Q: The target is the sulfur carrier protein CysO.

Target sequence: MKMKITVRAFADYREIIGKEMELLLPAEKTIGGLLADLGDRYPNLRREMFTPAGELKEFINIFINGRNIAFLKNMATPLSDGDIIALFPPVAGG

Starting minibinder: SKEEKELEELKDAVLFIAEQAKKSGDKKILDELRDYLKKQWKRHRKSLSKEGKKQFKEIVELYKKLFKEINQ

Predicted complex (target, then binder):
């Protein structure tokens, strides 16, 4: 069984993966698994989002249906069919 | 400028997240967005130009307007 997930990218991430895409994912997928899959598909996104050690960089914000994953289960947050993911790079001042 | 582009994208994020709050009726979304904006201000206030601070304040005013509209 597969889930349909919408990923919407903002700021510099738009230039890497486009404004919006739909993905079909296995039902057991987490947000962390989704981000790893995107990083494998888009090496520039991986470099922007993850440290060389493979951990999500600080100040990157990932929202599921408007909720920041920091208020959910972080990278272990399970995805559900119809979820809308928003990817935000850090805001100015880097 | 890079600063202007990044703040315009923050504005777009506020609009998008507020839309999610309106669709779901989940009031925690707006509270969490407010907390996110506060953290972004604290993190970046020393590095933003005068124009960037003005843009950030305009985004905060947009958030307040959307909050009022959604919770009318």
């Amino acid at each position: 069984m597969k889930m349909k997930i919408t990923v919407r990218a903002f700021a510099d991430y738009r230039e890497i993966i486009g404004k919006e895409m739909e993905l079909l994912l296995p039902a057991e997928k987490t947000i962390g698994g989704l981000l790893a899959d995107l990083g494998d598909r888009y090496p520039n996104l991986r470099r922007e989002m993850f440290t060389p050690a493979g951990e999500l960089k600080e100040f990157i914000n990932i929202f599921i249906n408007g909720r920041n994953i920091a208020f959910l289960k972080n990278m272990a947050t399970p995805l559900s069919d119809g979820d809308i993911i928003a990817l935000f790079p850090p805001v100015a001042g880097g | 400028s890079k600063e202007e582009k990044e703040l315009e994208e923050l504005k777009d994020a506020v609009l998008f997240i507020a839309e999610q709050a309106k669709k779901s009726g989940d009031k925690k979304i707006l509270d969490e967005l407010r907390d996110y904006l506060k953290k972004q201000w604290k993190r970046h206030r020393k590095s933003l130009s005068k124009e960037g601070k003005k843009q950030f304040k305009e985004i905060v005013e947009l958030y307040k307007k959307l909050f009022k509209e959604i919770n009318q």

A: All structures and binding effects here are computed predictions, which only experiments could confirm.

Q: The first substitution is E32→R, in binder helix 2. The glutamate forms a salt bridge with target R67 and lies against F71. What happens?

A: The variant ranks far lower than the start, and no reliable binding pose emerges. Reversing the charge probably turns attraction to target R67 into repulsion. The start remains the parent sequence, on which the next variant is built.

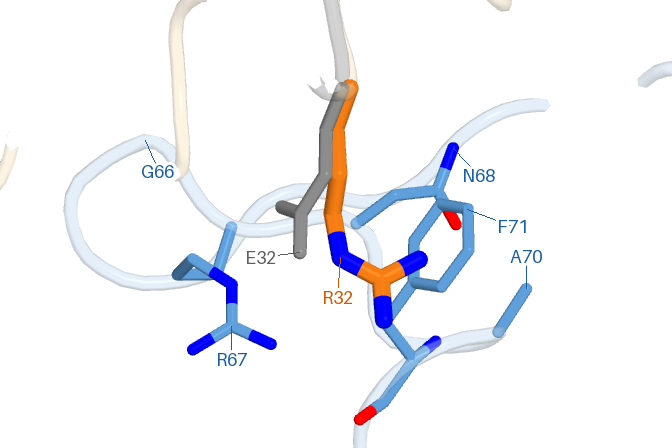
E32→R overlaid on the parent's pose near target G66, R67, N68 and F71, with the old side chain gray, the new one orange and target residues blue. Only one of the repeated predictions is pictured each time, with dashes for its possible hydrogen bonds; the text follows the consensus of the predictions, so the two can differ.

Q: What about A13→I in helix 1, where the alanine touches target F88?

A: This is predicted to strengthen binding and is carried forward. Isoleucine reaches target F10 as well as F88, and binder Y36 also meets F88. The larger hydrophobic side chain likely fills space that alanine leaves beside these rings.

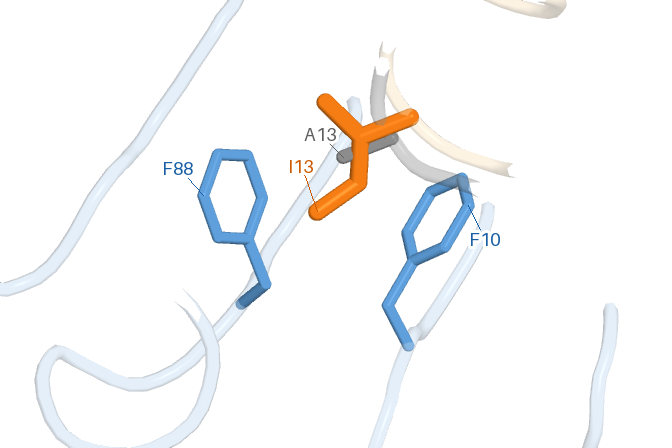
A13→I with target F10 and F88.

Q: Binder F16 lies across target R8, F10, I84 and A86. How does F16→V fare?

A: It ranks lower, so phenylalanine stays. Valine touches target F10 and F88, but the pose shifts and binder E9 loses its hydrogen bond and salt bridge. The broad ring may be needed to seat helix 1 on the target's strands.

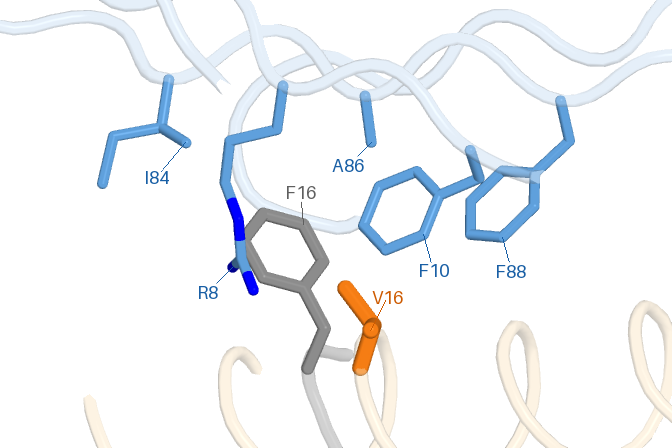
F16→V with target R8, F10, I84, A86 and F88.

Q: Next is K2→W/E6→W/I13→Y/Q20→Y, all in helix 1. On the target, K2 has no steady partner, E6 grazes V91 and A92, I13 meets F10 and F88, and Q20 rests on N65 and G66. What is the result?

A: The variant ranks far lower and is dropped. It cannot be placed on the target with confidence. Four bulky aromatics may crowd the interface, but no single substitution can be blamed.

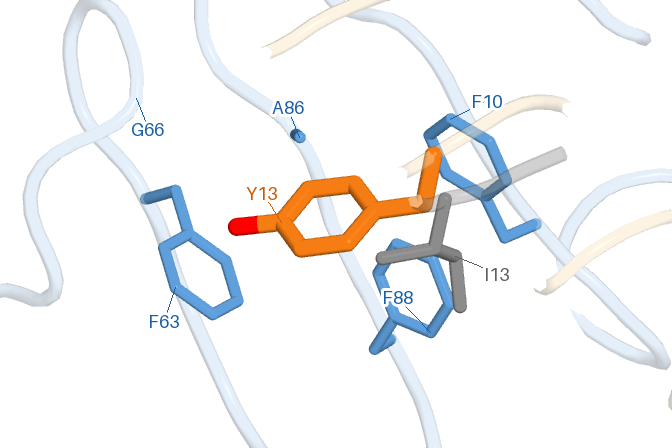
I13→Y with target F10, F63, G66, A86 and F88.

Q: Y36→F removes a hydroxyl from a helix 2 ring that touches target F88. Does that matter?

A: The variant is predicted to bind more tightly and becomes the parent sequence. Phenylalanine contacts target N61, F63 and F88, while binder I13 gains target F63 and binder H44 gains target V91. Without its polar group, the ring probably settles more easily against this largely aromatic surface.

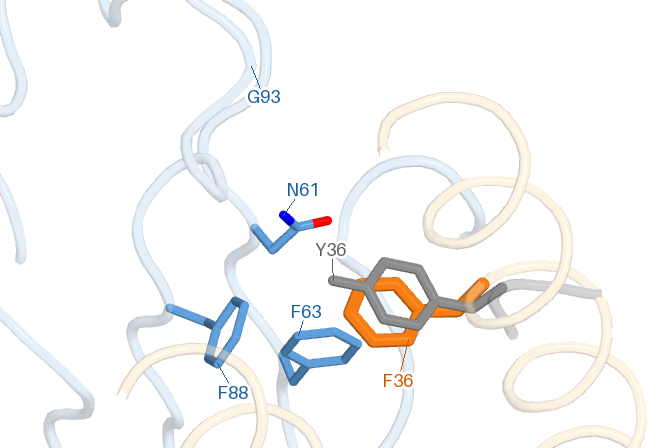
Y36→F with target N61, F63, F88 and G93.

Q: And L10→R/E32→L/R43→I/H44→W? Binder L10 and R43 only brush target F88 and F59, respectively. E32 engages target R67 and F71, and H44 touches target V91 and A92, hydrogen bonding to the latter's backbone.

A: Together they are predicted to weaken binding greatly, leaving no dependable pose, and none is kept. Losing the salt bridge and possibly the hydrogen bond could contribute, though the effects cannot be separated here.

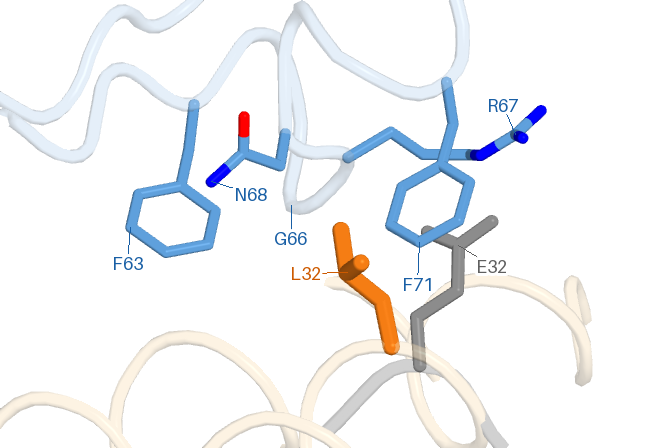
E32→L overlaid on the parent's pose near target F63, G66, R67, N68 and F71.

Q: What does E32→L do alone, at that same contact with target R67 and F71?

A: It ranks lower, though less severely than the combination, and glutamate stays. Leucine keeps target F71 but loses R67, and binder E9 trades its polar contacts for packing. Together with the arginine result, this suggests that the position needs negative charge.

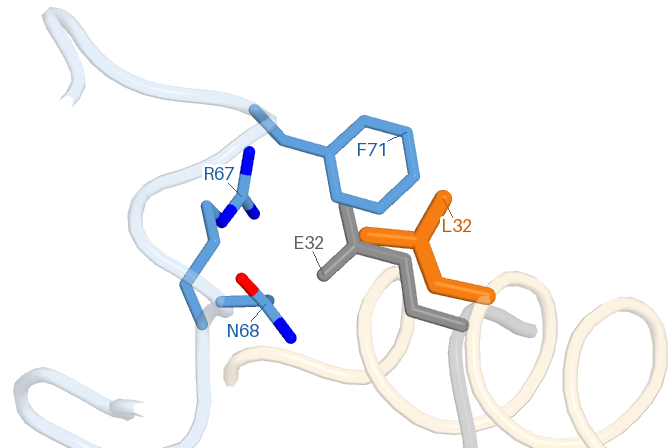
E32→L with target R67, N68 and F71.

Q: Binder I13 now sits against target F10, F63 and F88. How about I13→W?

A: Predicted binding is much weaker, so isoleucine remains. Tryptophan touches the same rings, but binder F36 loses target F63, binder D12 loses target F10, and binder H44 loses its backbone hydrogen bond. The indole seems too large, disturbing contacts on both helices.

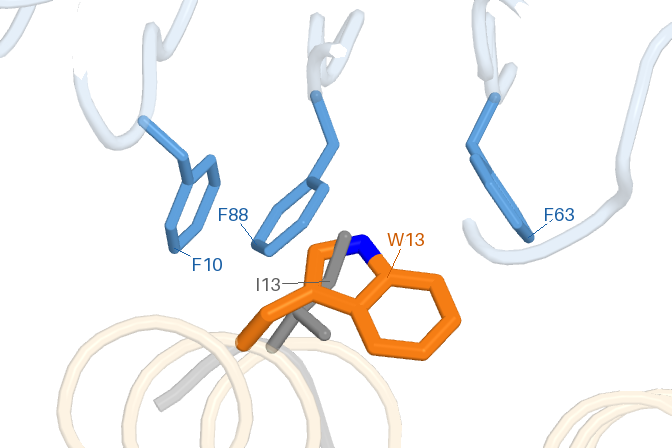
I13→W with target F10, F63 and F88.

Q: In helix 1, E9 touches target A11, hydrogen bonds to its backbone and forms a salt bridge with target R14. What follows from E9→I?

A: It ranks higher and joins the parent sequence. Isoleucine nestles against target A11, F88, P89 and V91. Binder F16 gains target F63 and F88, although binder I13 and F36 lose some aromatic contacts. Covering this hydrophobic patch apparently outweighs the polar interactions, for which water competes.

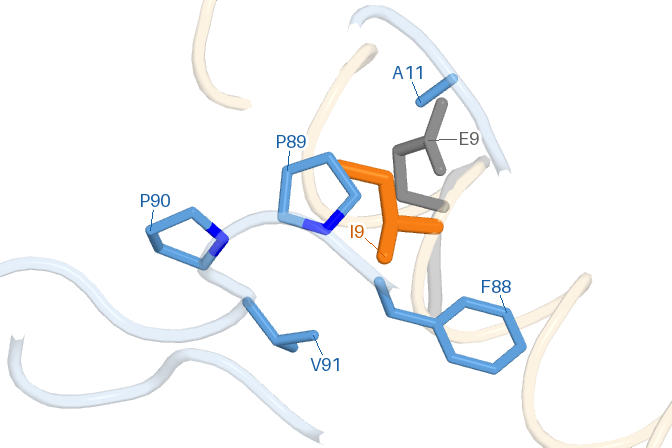
E9→I, with the old binder overlaid on the new pose, beside target A11, F88, P89, P90 and V91.

Q: K28, in helix 2, has no lasting target contact. Does K28→R change anything?

A: The ranking is about the same, and the parent sequence stands. Arginine lies against target R67, and binder I17 picks up target G66. Repulsion between the positive charges may offset the added packing.

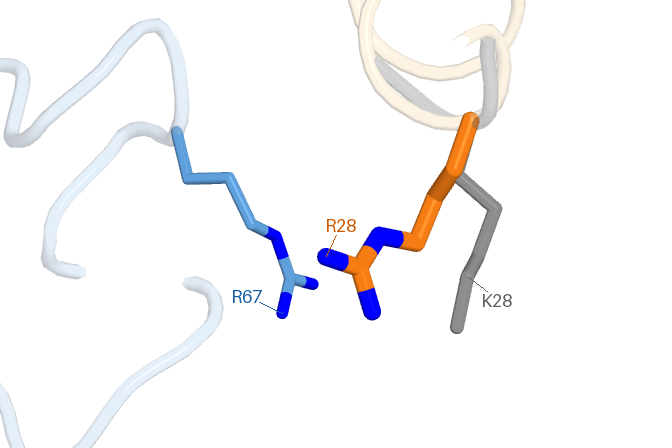
K28→R with target R67.

Q: Consider E6→L/I17→A/K28→R/R43→S. Binder E6 touches target V91, I17 touches target F63, R43 touches target F59, and K28 still lacks a partner. How does it rank?

A: Higher, and all four are carried forward. On the target, leucine keeps V91, alanine just grazes G66, arginine meets R67, and serine hydrogen bonds to the G93 backbone. That bond, or a nonpolar neighbor for V91, could help. Only K28→R has been assessed alone, with little effect, so the gain belongs to the group.

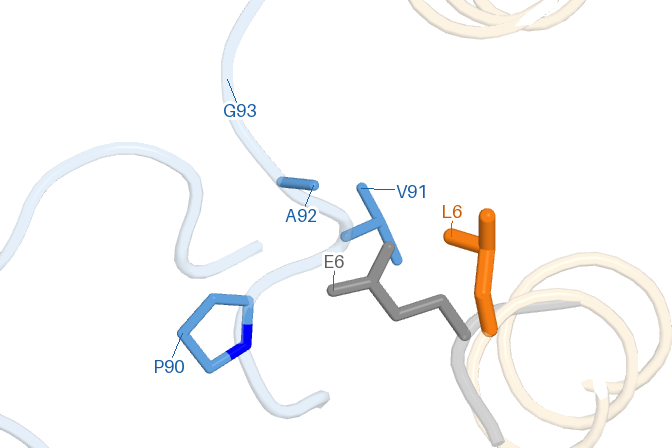
E6→L with target P90, V91, A92 and G93.

Q: Binder E19 forms a salt bridge with target R8. What if it is shortened by E19→D?

A: Predicted binding is essentially unchanged, and glutamate is retained. Aspartate makes no steady target contact, while binder I29 gains target R67. The salt bridge appears to contribute little.

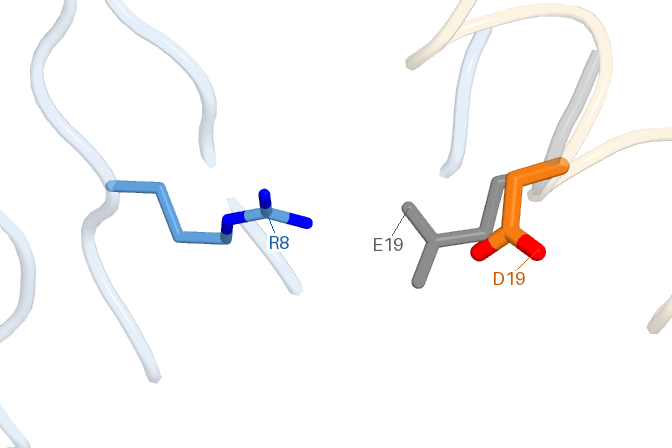
E19→D with target R8.

Q: And K23→S, where the binder's lysine only skims target I84?

A: It ranks about level with the parent sequence and is not adopted. Serine finds no regular partner, and binder Q40 loses target V91. Position 23 probably lies too near the interface's edge to matter much.

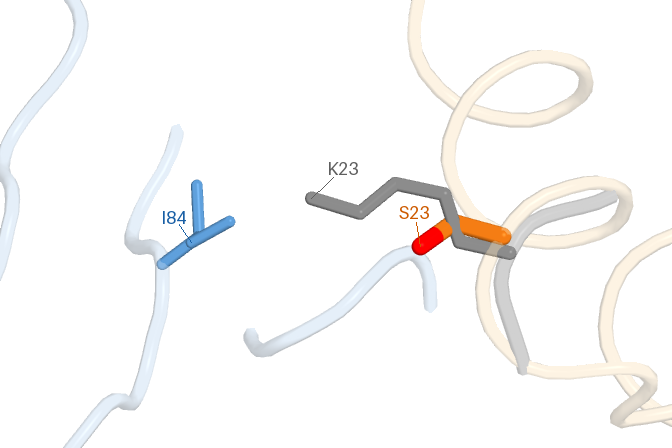
K23→S with target I84.

Q: Binder L6 rests on target V91. What does L6→A do?

A: The ranking hardly moves, and leucine stays. Alanine still reaches target V91; binder F36 loses that residue, while binder D12 gains target F88. A large side chain seems unnecessary at position 6.

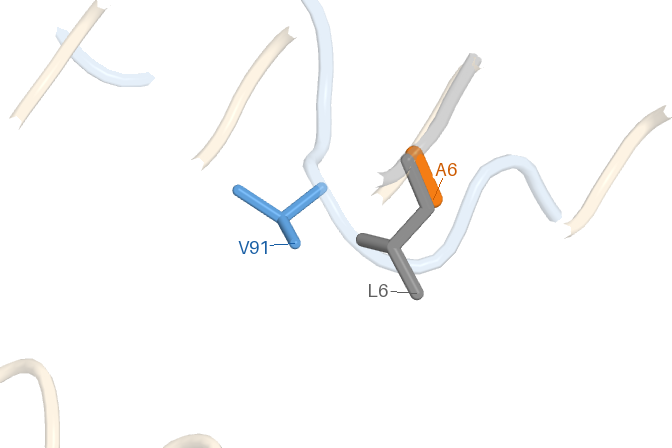
L6→A with target V91.

Q: Binder I13 currently contacts target F63 and F88. How does I13→Y fare by itself?

A: The variant is predicted to bind more weakly and is set aside. Tyrosine touches both rings, but binder I9 loses target F88, even as binder I29 and E32 gain packing with target R67. As with tryptophan, aromatic bulk probably crowds the neighbors.

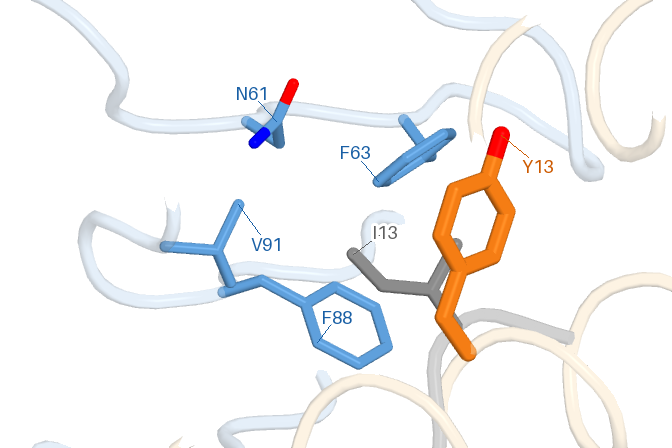
I13→Y with target N61, F63, F88 and V91.

Q: What about I13→V, at the same contact with target F63 and F88?

A: It ranks about the same, so the parent sequence is unchanged. Valine preserves both contacts. A medium-sized, branched aliphatic residue appears to fit, with alanine too small and the aromatics too large.

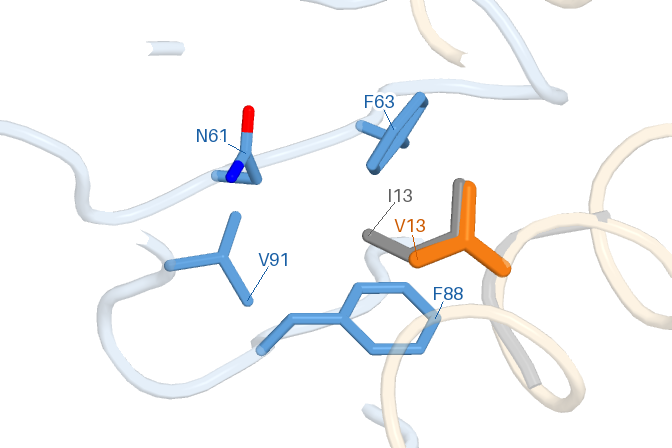
I13→V with target N61, F63, F88 and V91.

Q: Which design is best overall?

A: The one carrying E6→L/E9→I/A13→I/I17→A/K28→R/Y36→F/R43→S. It ranks far higher than the start, and its interface is predicted with confidence.

Final sequence: SKEEKLLEILKDIVLFAAEQAKKSGDKRILDELRDFLKKQWKSHRKSLSKEGKKQFKEIVELYKKLFKEINQ

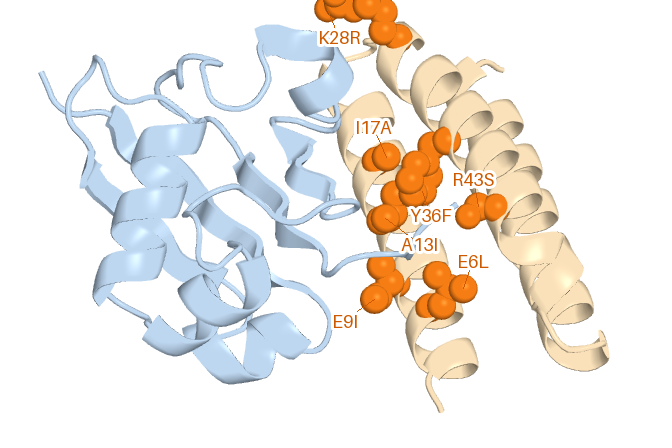
The final complex, with CysO pale blue, the binder pale orange and side chains that differ from the start as orange spheres.

Q: What does CysO want from a binder?

A: The predictions favor a closely fitted hydrophobic face over target F10, F63 and F88, extending to the loop at P89 and V91. On binder helix 1, that means isoleucine at 9, isoleucine or valine at 13, and phenylalanine at 16. On helix 2, they favor phenylalanine over tyrosine at 36, and glutamate at 32 to pair with target R67.

Binder positions 6, 19, 23 and 28 tolerate the single substitutions tried, while alanine at 17 and serine at 43 are supported only as part of a group. Salt bridges appear unequal: the one from binder position 32 seems important, the one from 19 dispensable, and the one from 9 better traded for packing. The predictions argue against a positive or hydrophobic residue at 32, a large aromatic at 13, and a small side chain at 16.